# Designing a nanobody against a DksA/TraR zinc finger protein

The target is a zinc finger DksA/TraR C4-type domain-containing protein from a Gammaproteobacteria bacterium.

Target sequence: MEKLSNQQLAAIRKRLLQLEKNLSQQMEINRDAASIVALDQTSVGRVSRMGAIQQQSIALSTRRKTCLRLKRVQDALRALADNGYGFCEQCNELIAFERLLARPEANLCISCQNHADTKT

Starting nanobody, numbered sequentially along the chain: QVQLVESGGGLVQAGGSLRLSCAASRRTLNYYLVAWFRQAPGKEREFVAKINRAGTSPTYGDSVKGRFTISRDKGKNTVYLQMDSLKPEDTAVYYCAAAPGGRDAISASDYDYWGQGTQVTVSS

A model of the two together, with the target as the first chain:
């Protein structure tokens, strides 16, 4: 069966572990910015309150995107541990090493990813 | 190493239905292409169905197309084979098999991990 070499898998695992650490740290940094801030109308003007709500909305969106990527990175790490890493979920072909090195949490080959992107 | 366990086999009348299940012991099946094969006495192992890792693209052998349905439930870590309109010629030991991937994985040699098999007997 066609598969990635042990050396290739080690390089990808190193990348995934670095990504997991970085994204986890981003989740911690983003936590306070995404928290609902109690607004005291007597101390904060209506324009200032609207800006704070908008900034909280951006932080919540950023936190959600970071969380989703972290989940995919963790899924990729589990796939590595189960000897199931590197294959496209849709067509079952091995994903090119160059793609995995650049985006180690990828679960679709470029062709299937392009199809998924154009259908949405 | 992945160890597969099939269940749901048994005796059924022709025209009846059975649902087979495949799960992996102590590991997730979710990272694998999964297939069902069957082997009747004195015959070679025959491809029945496969499902991609995402659970979105099933493939069937010609002899079961239209009657059998393969699916997966990633939350339950289980792959199913729903067998409807069963015929006596469906009588066989059914095996679950798994591989990380592979183009056109319809040959038994394309699969790395195998279950012990479960007997399905269809009486007339």

Every structure and binding outcome here is a computational prediction, and nothing has been measured.

## 1. Tyr31 to Asn, Pro100 to Arg

Swapping the binder's Tyr31 to Asn and Pro100 to Arg appears detrimental to predicted binding. In the starting design, Tyr31 of CDR1 lies against the target's Arg78, Ala79 and Asp82 and hydrogen-bonds to Arg78, while Pro100 of CDR3 rests on target Phe87. The variant has no reliable docked structure. Both swaps put polar groups on packing surfaces, and either could be responsible. The starting design remains the current lead.

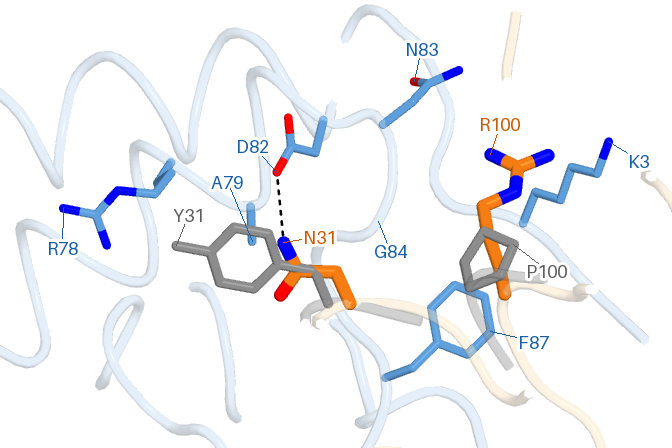
Tyr31 to Asn and Pro100 to Arg near target Arg78, Asp82 and Phe87, with old side chains gray, new ones orange and target residues blue. Each close-up shows one of several predicted models, with close polar atoms joined by dashes; only those that persist from model to model count as bonds in the text.

## 2. Ala99 to Thr, Gly101 to Lys

In the modelling, Ala99 to Thr with Gly101 to Lys appears to compromise binding. Both original CDR3 residues only graze the target: Ala99 at Met1, and Gly101 at Met1, Phe87 and Asn92. Larger side chains may crowd the loop, but the variant's placement is too uncertain to tell. Neither swap is kept.

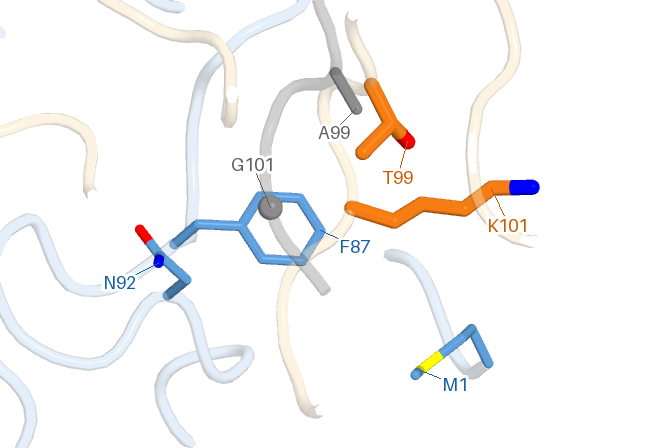
Ala99 to Thr and Gly101 to Lys near target Met1, Phe87 and Asn92.

## 3. Tyr31 to Asn, Gly101 to Arg, Arg103 to Ser, Asp112 to Ala

With Tyr31 to Asn, Gly101 to Arg, Arg103 to Ser and Asp112 to Ala, predicted affinity comes out far behind the current lead. The design gives up the Tyr31 ring, enlarges position 101 and removes the CDR3 arginine that forms a salt bridge with target Glu93. Binder Asp112 only brushes target Met1. No dependable complex emerges, and the four effects cannot be separated.

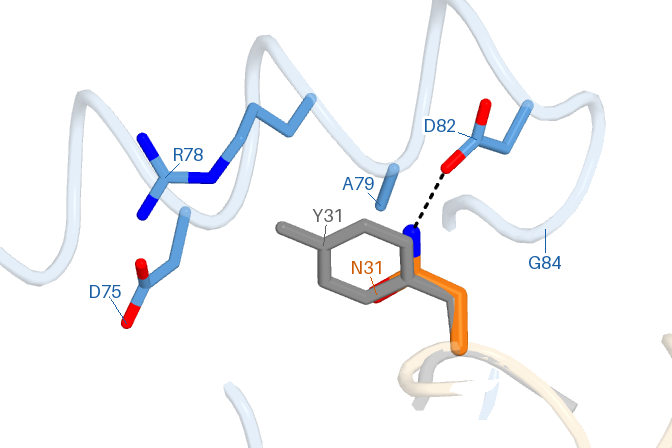
Tyr31 to Asn near target Arg78, Ala79 and Asp82.

## 4. Gly101 to Tyr

The Gly101 to Tyr variant is predicted to associate less readily than the current lead. This lone swap leaves the binding geometry unresolved. Although glycine makes little contact, it needs almost no room and permits unusual backbone angles, and the loop may rely on either property.

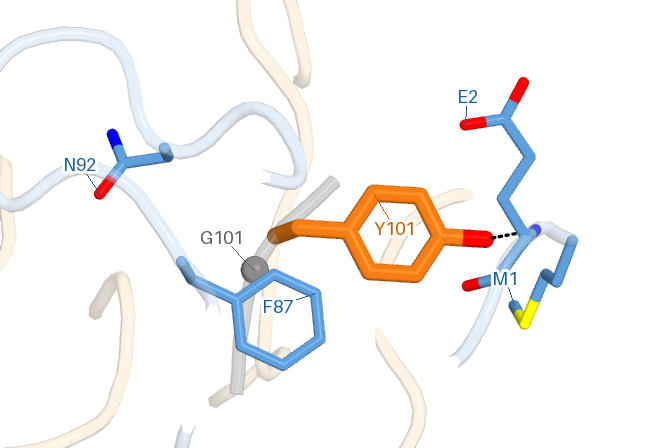
Gly101 to Tyr near target Met1, Phe87 and Asn92.

## 5. Arg103 to Lys

Arg103 to Lys appears beneficial to predicted binding. Arginine both lies against target Glu93 and forms a salt bridge with it. Lysine keeps the contact and the positive charge but shows no salt bridge, so the contacts do not explain the gain. This design becomes the current lead.

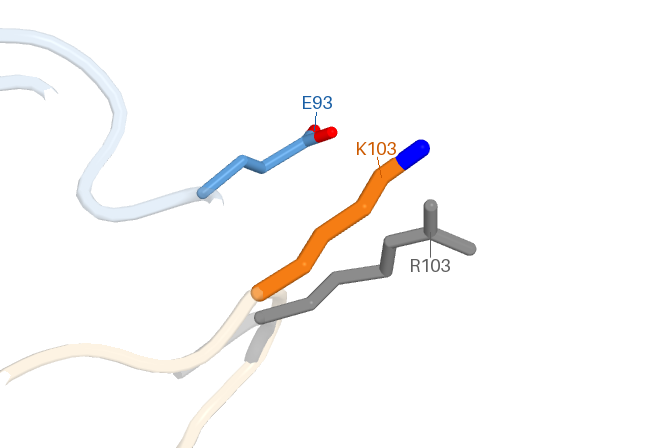
Arg103 to Lys beside target Glu93.

## 6. Asn52 to Ser, Gly102 to Tyr

Asn52 to Ser with Gly102 to Tyr appears roughly neutral in the calculations. In CDR2, the shorter serine loses asparagine's hydrogen bonds to the backbone of target Glu89 and Gln90. The salt bridge from framework Lys74 to Glu89 also disappears. In CDR3, Tyr102 preserves the backbone hydrogen bond with target Asn92 and adds contact with Met1. Gains and losses may cancel, and the current lead stands.

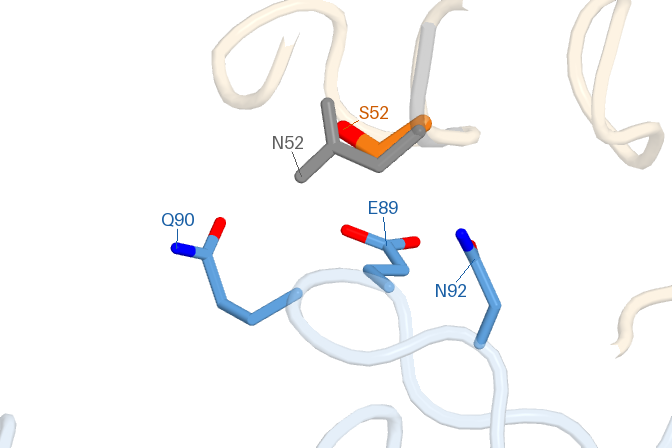
Asn52 to Ser near target Glu89, Gln90 and Asn92.

## 7. Arg27 to Asn, Gly102 to Arg

The computed affinity of the Arg27 to Asn, Gly102 to Arg variant falls behind the current lead. Arg27 in CDR1 reaches target Asp82, whereas asparagine makes no lasting contact. Arg102, like Tyr102, keeps the backbone bond with target Asn92 and meets Met1. Losing a positive charge near Asp82 is a plausible cost, though it is not isolated here.

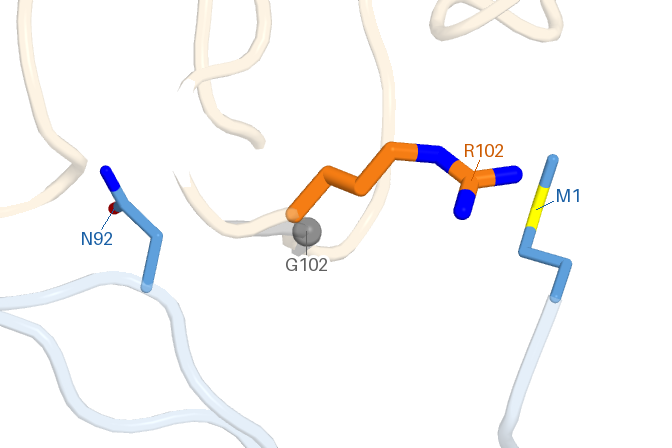
Gly102 to Arg near target Met1 and Asn92.

## 8. Gly101 to Glu

With Gly101 to Glu, the binder is expected to associate far less readily, and no convincing complex forms in the model. An acid may be unwelcome near this glutamate-rich target surface. Since neutral tyrosine also does poorly, however, limited room or a need for glycine's flexibility is the broader explanation.

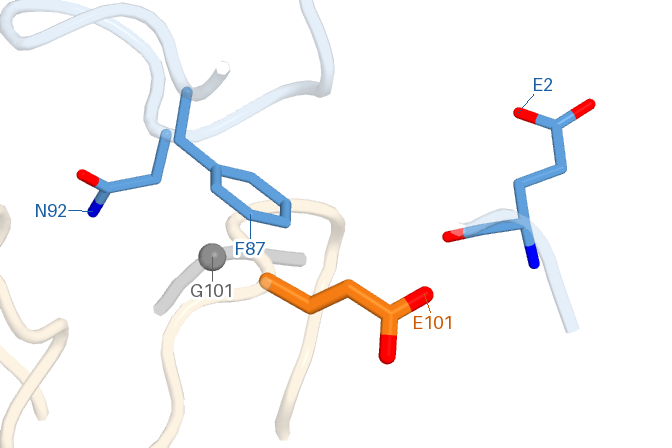
Gly101 to Glu near target Glu2, Phe87 and Asn92.

## 9. Pro100 to Ala

Pro100 to Ala appears detrimental to modelled binding. Both residues touch target Phe87, so no contact is lost outright. Alanine offers the aromatic ring less nonpolar surface and restrains the loop less, either of which could matter. Proline stays in the current lead.

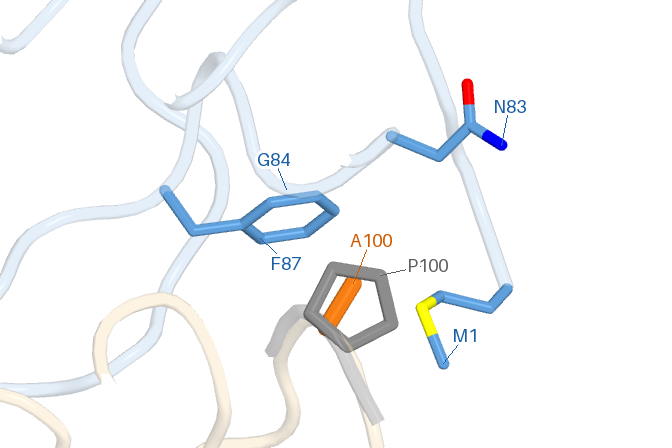
Pro100 to Ala beside target Phe87 and Gly84.

## 10. Tyr31 to Leu

According to the prediction, Tyr31 to Leu compromises binding. Tyrosine spans the target's Arg78, Ala79 and Asp82, while leucine retains only Ala79. Hydrophobicity alone seems insufficient here, and the broad ring probably covers this helical patch better.

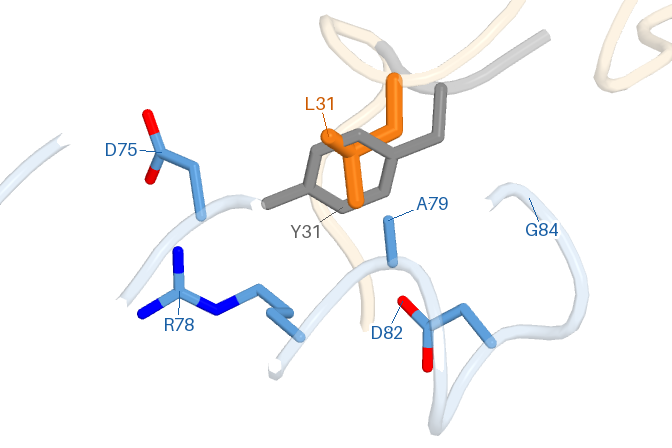
Tyr31 to Leu near target Arg78, Ala79 and Asp82.

## 11. Thr28 to Asn, Tyr32 to Lys

With Thr28 to Asn and Tyr32 to Lys, predicted affinity comes out ahead of the current lead. Thr28 only skims target Asp82, but Asn28 hydrogen-bonds to it through its own backbone. Lys32 maintains tyrosine's hydrogen bond to the Asp82 backbone and brings a positive charge near that acid. Either CDR1 swap could help, and both enter the new lead.

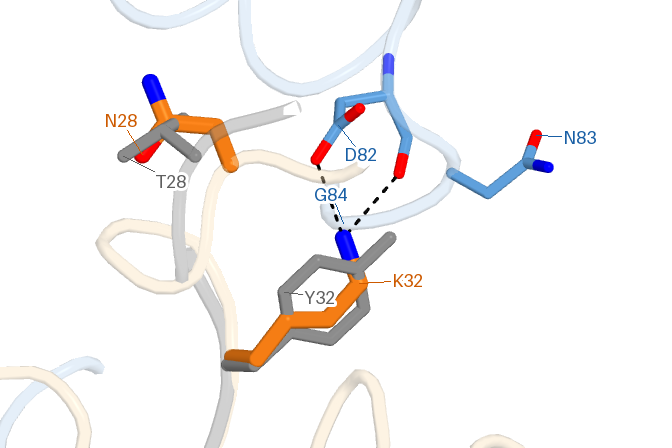
Thr28 to Asn and Tyr32 to Lys near target Asp82, Asn83 and Gly84.

## 12. Lys32 to Tyr, Ser57 to Arg, Ala99 to Val, Pro100 to Leu

The design combining Lys32 to Tyr, Ser57 to Arg, Ala99 to Val and Pro100 to Leu is predicted to associate more readily than the current lead. In CDR2, Ser57 hardly reaches target Gln90, while the longer Arg57 lies against it and forms a hydrogen bond. Leu100 takes over the contact with target Phe87, and position 99 has no persistent contact before or after. The restored Tyr32 loses the bond to the target's Asp82 backbone and only grazes Asn92.

Unchanged binder residues adjust too. Tyr31 trades its contact with target Arg78 for one with Gly84 and a hydrogen bond to Asp82, and Asn52 gains a hydrogen bond to Gln90. No single swap can take the credit, and all four pass into the current lead.

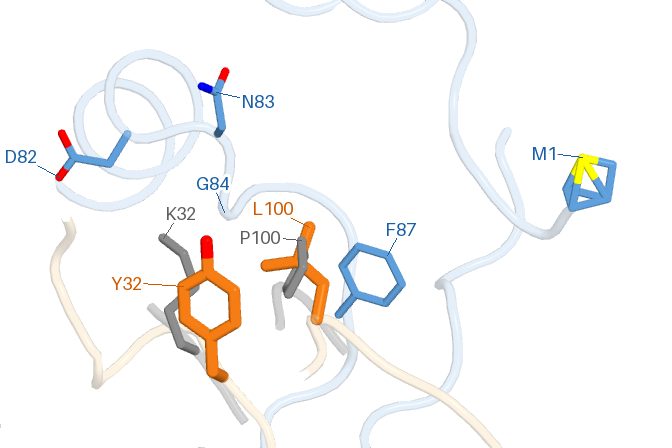
Pro100 to Leu and Lys32 to Tyr near target Asp82, Gly84 and Phe87.

## 13. Leu100 to Gly

Leu100 to Gly appears strongly detrimental to predicted binding. Glycine scarcely reaches target Phe87, and three links vanish elsewhere: binder Tyr31 to target Asp82, Asn52 to Gln90, and the salt bridge from Arg53 to Glu89. Nonpolar bulk against Phe87 may help seat the other loops, consistent with the earlier loss with alanine.

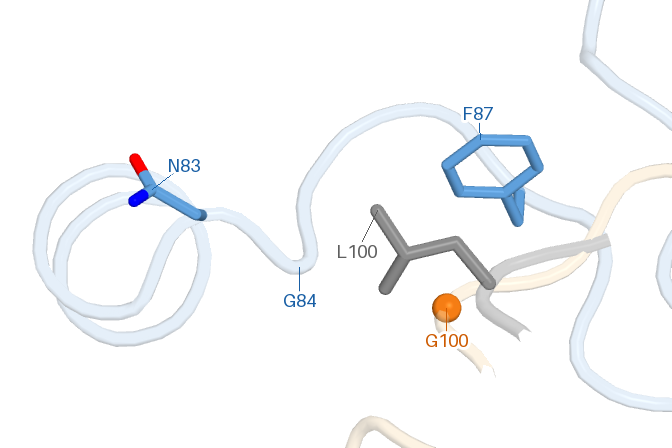
Leu100 to Gly beside target Phe87.

## 14. Arg27 to Glu, Arg53 to Ile, Arg57 to Gln, Leu100 to Val

Together, Arg27 to Glu, Arg53 to Ile, Arg57 to Gln and Leu100 to Val appear to compromise modelled binding severely. In the current lead, Arg53 of CDR2 contacts target Phe87, Glu89 and Asn92, with a salt bridge to Glu89 and a hydrogen bond to the Gly84 backbone. Isoleucine cannot supply those polar side-chain interactions. The design also puts an acid near target Asp82 and shortens the partners of Gln90 and Phe87. Removing three positive charges from an acidic interface may contribute, but the model finds no trustworthy arrangement to inspect.

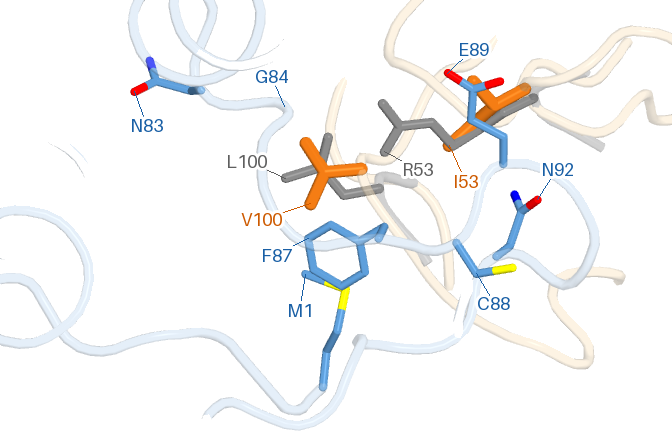
Arg53 to Ile and Leu100 to Val near target Gly84, Phe87, Glu89 and Asn92.

## 15. Leu33 to Thr

The predicted affinity of the Leu33 to Thr variant comes out far behind the current lead. Leucine in CDR1 rests against target Asn92, and threonine hydrogen-bonds to it instead. Meanwhile, binder Asn52 and Arg57 each lose a hydrogen bond to target Gln90, and Arg53 loses its packing against Asn92. The new bond seems to come at the expense of the CDR2 fit.

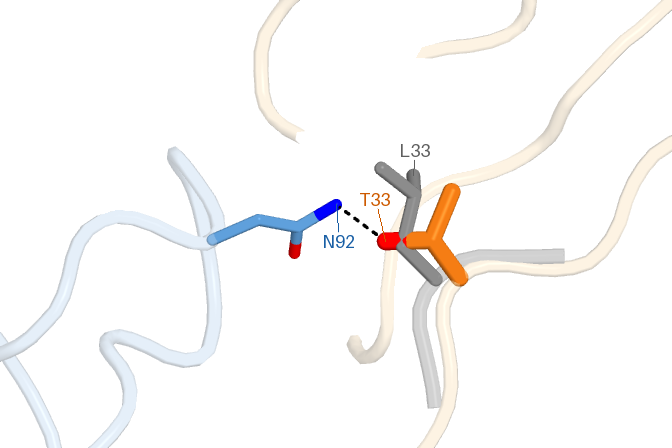
Leu33 to Thr beside target Asn92.

## 16. Asn28 to Gly, Leu33 to Ala

With Asn28 to Gly and Leu33 to Ala, the binder is expected to associate less readily. Position 28 loses a contact with target Asp82 that is by now faint. Ala33 hardly meets target Asn92, and binder Lys103 comes away from Glu93. The swaps are not separated, but the result fits a preference for leucine's shape at 33. Threonine alone fares worse still, so size is probably not the whole explanation.

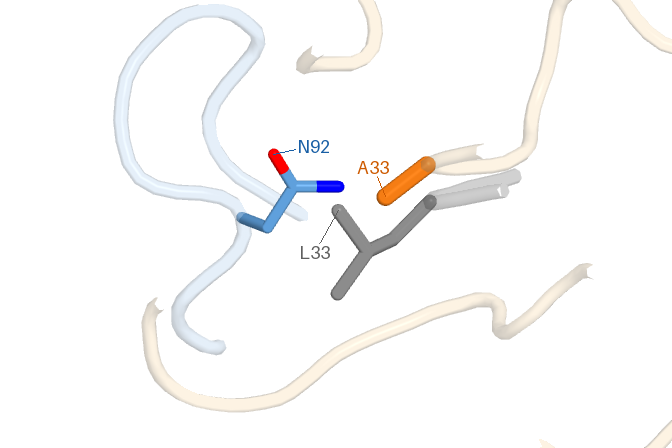
Leu33 to Ala beside target Asn92.

## 17. Leu100 to Ser, Gly101 to His

Leu100 to Ser with Gly101 to His appears highly detrimental to computed binding. Ser100 retains only a glancing contact with target Phe87, while His101 now leans on that ring. Binder Tyr31 loses its hydrogen bond to target Asp82, as it does with Gly100. Touching Phe87 from the neighboring position apparently does not replace leucine.

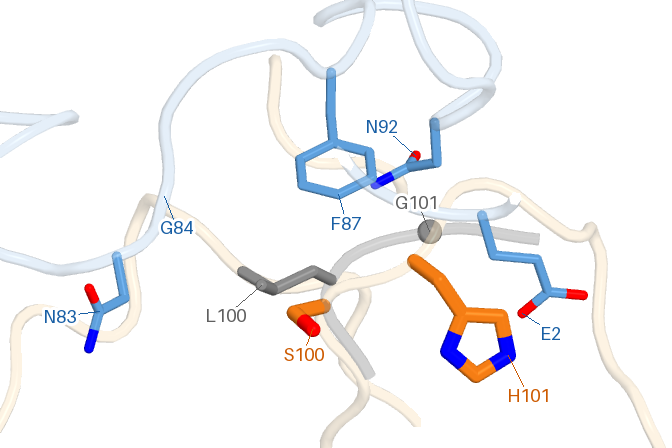
Leu100 to Ser and Gly101 to His near target Phe87 and Asn92.

## 18. Arg27 to Ser, Tyr31 to Val, Asn52 to Ala, Gly101 to Ala

In the modelling, Arg27 to Ser, Tyr31 to Val, Asn52 to Ala and Gly101 to Ala together appear to compromise binding heavily. Arg27 and Gly101 make only light contacts in the current lead. Valine, however, cannot reproduce Tyr31's hydrogen bond to target Asp82, and alanine lacks the amide with which Asn52 engages Glu89 and Gln90. The complex is too uncertain to apportion the loss, and the current lead stands.

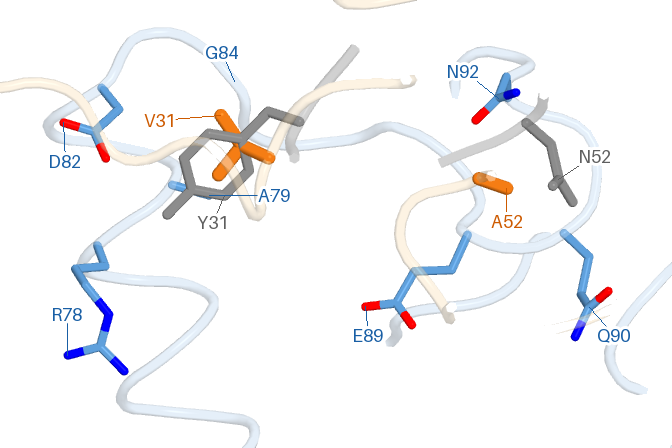
Tyr31 to Val and Asn52 to Ala near target Asp82, Glu89 and Gln90.

## The best design

Design 12 is the best overall. It is predicted to bind far better than the start, with moderate confidence in its interface. Its net swaps are Thr28 to Asn, Ser57 to Arg, Ala99 to Val, Pro100 to Leu and Arg103 to Lys.

Final sequence: QVQLVESGGGLVQAGGSLRLSCAASRRNLNYYLVAWFRQAPGKEREFVAKINRAGTRPTYGDSVKGRFTISRDKGKNTVYLQMDSLKPEDTAVYYCAAVLGGKDAISASDYDYWGQGTQVTVSS

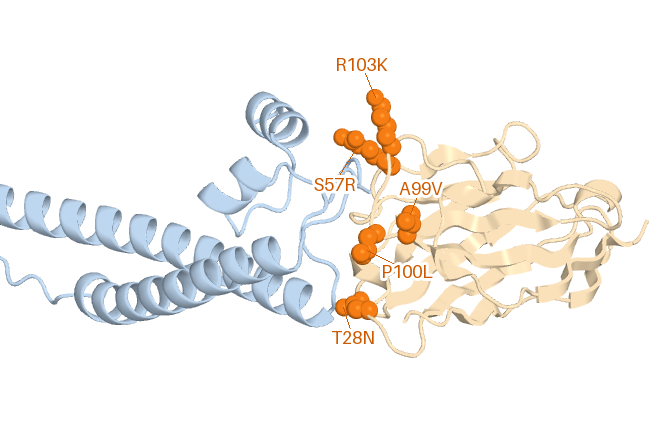
The final complex, with the target pale blue, the binder pale orange and side chains that differ from the start as orange spheres.

## What this target wants

The predictions favor a binder that covers the target from Ala79 to Glu93, mostly along a loop. They favor nonpolar bulk at binder position 100 against target Phe87, leucine at 33 against Asn92, and tyrosine at 31 across Ala79, Asp82 and Gly84.

Around these, the best model uses polar and positive groups. Binder Asn52, Thr56 and Arg57 hydrogen-bond to target Gln90, Arg53 and Lys74 form salt bridges with Glu89, and the backbones of Ala54 and Gly102 bond with Glu89 and Asn92, respectively. These roles rest mainly on modelled contacts, since none is tested by a lone swap. Beside target Glu93, lysine is favored over arginine at binder position 103.

The predictions argue against shrinking binder positions 31, 33 or 100, replacing Gly101, or stripping several positive charges from the interface. They also caution against gaining one hydrogen bond at the cost of the surrounding fit.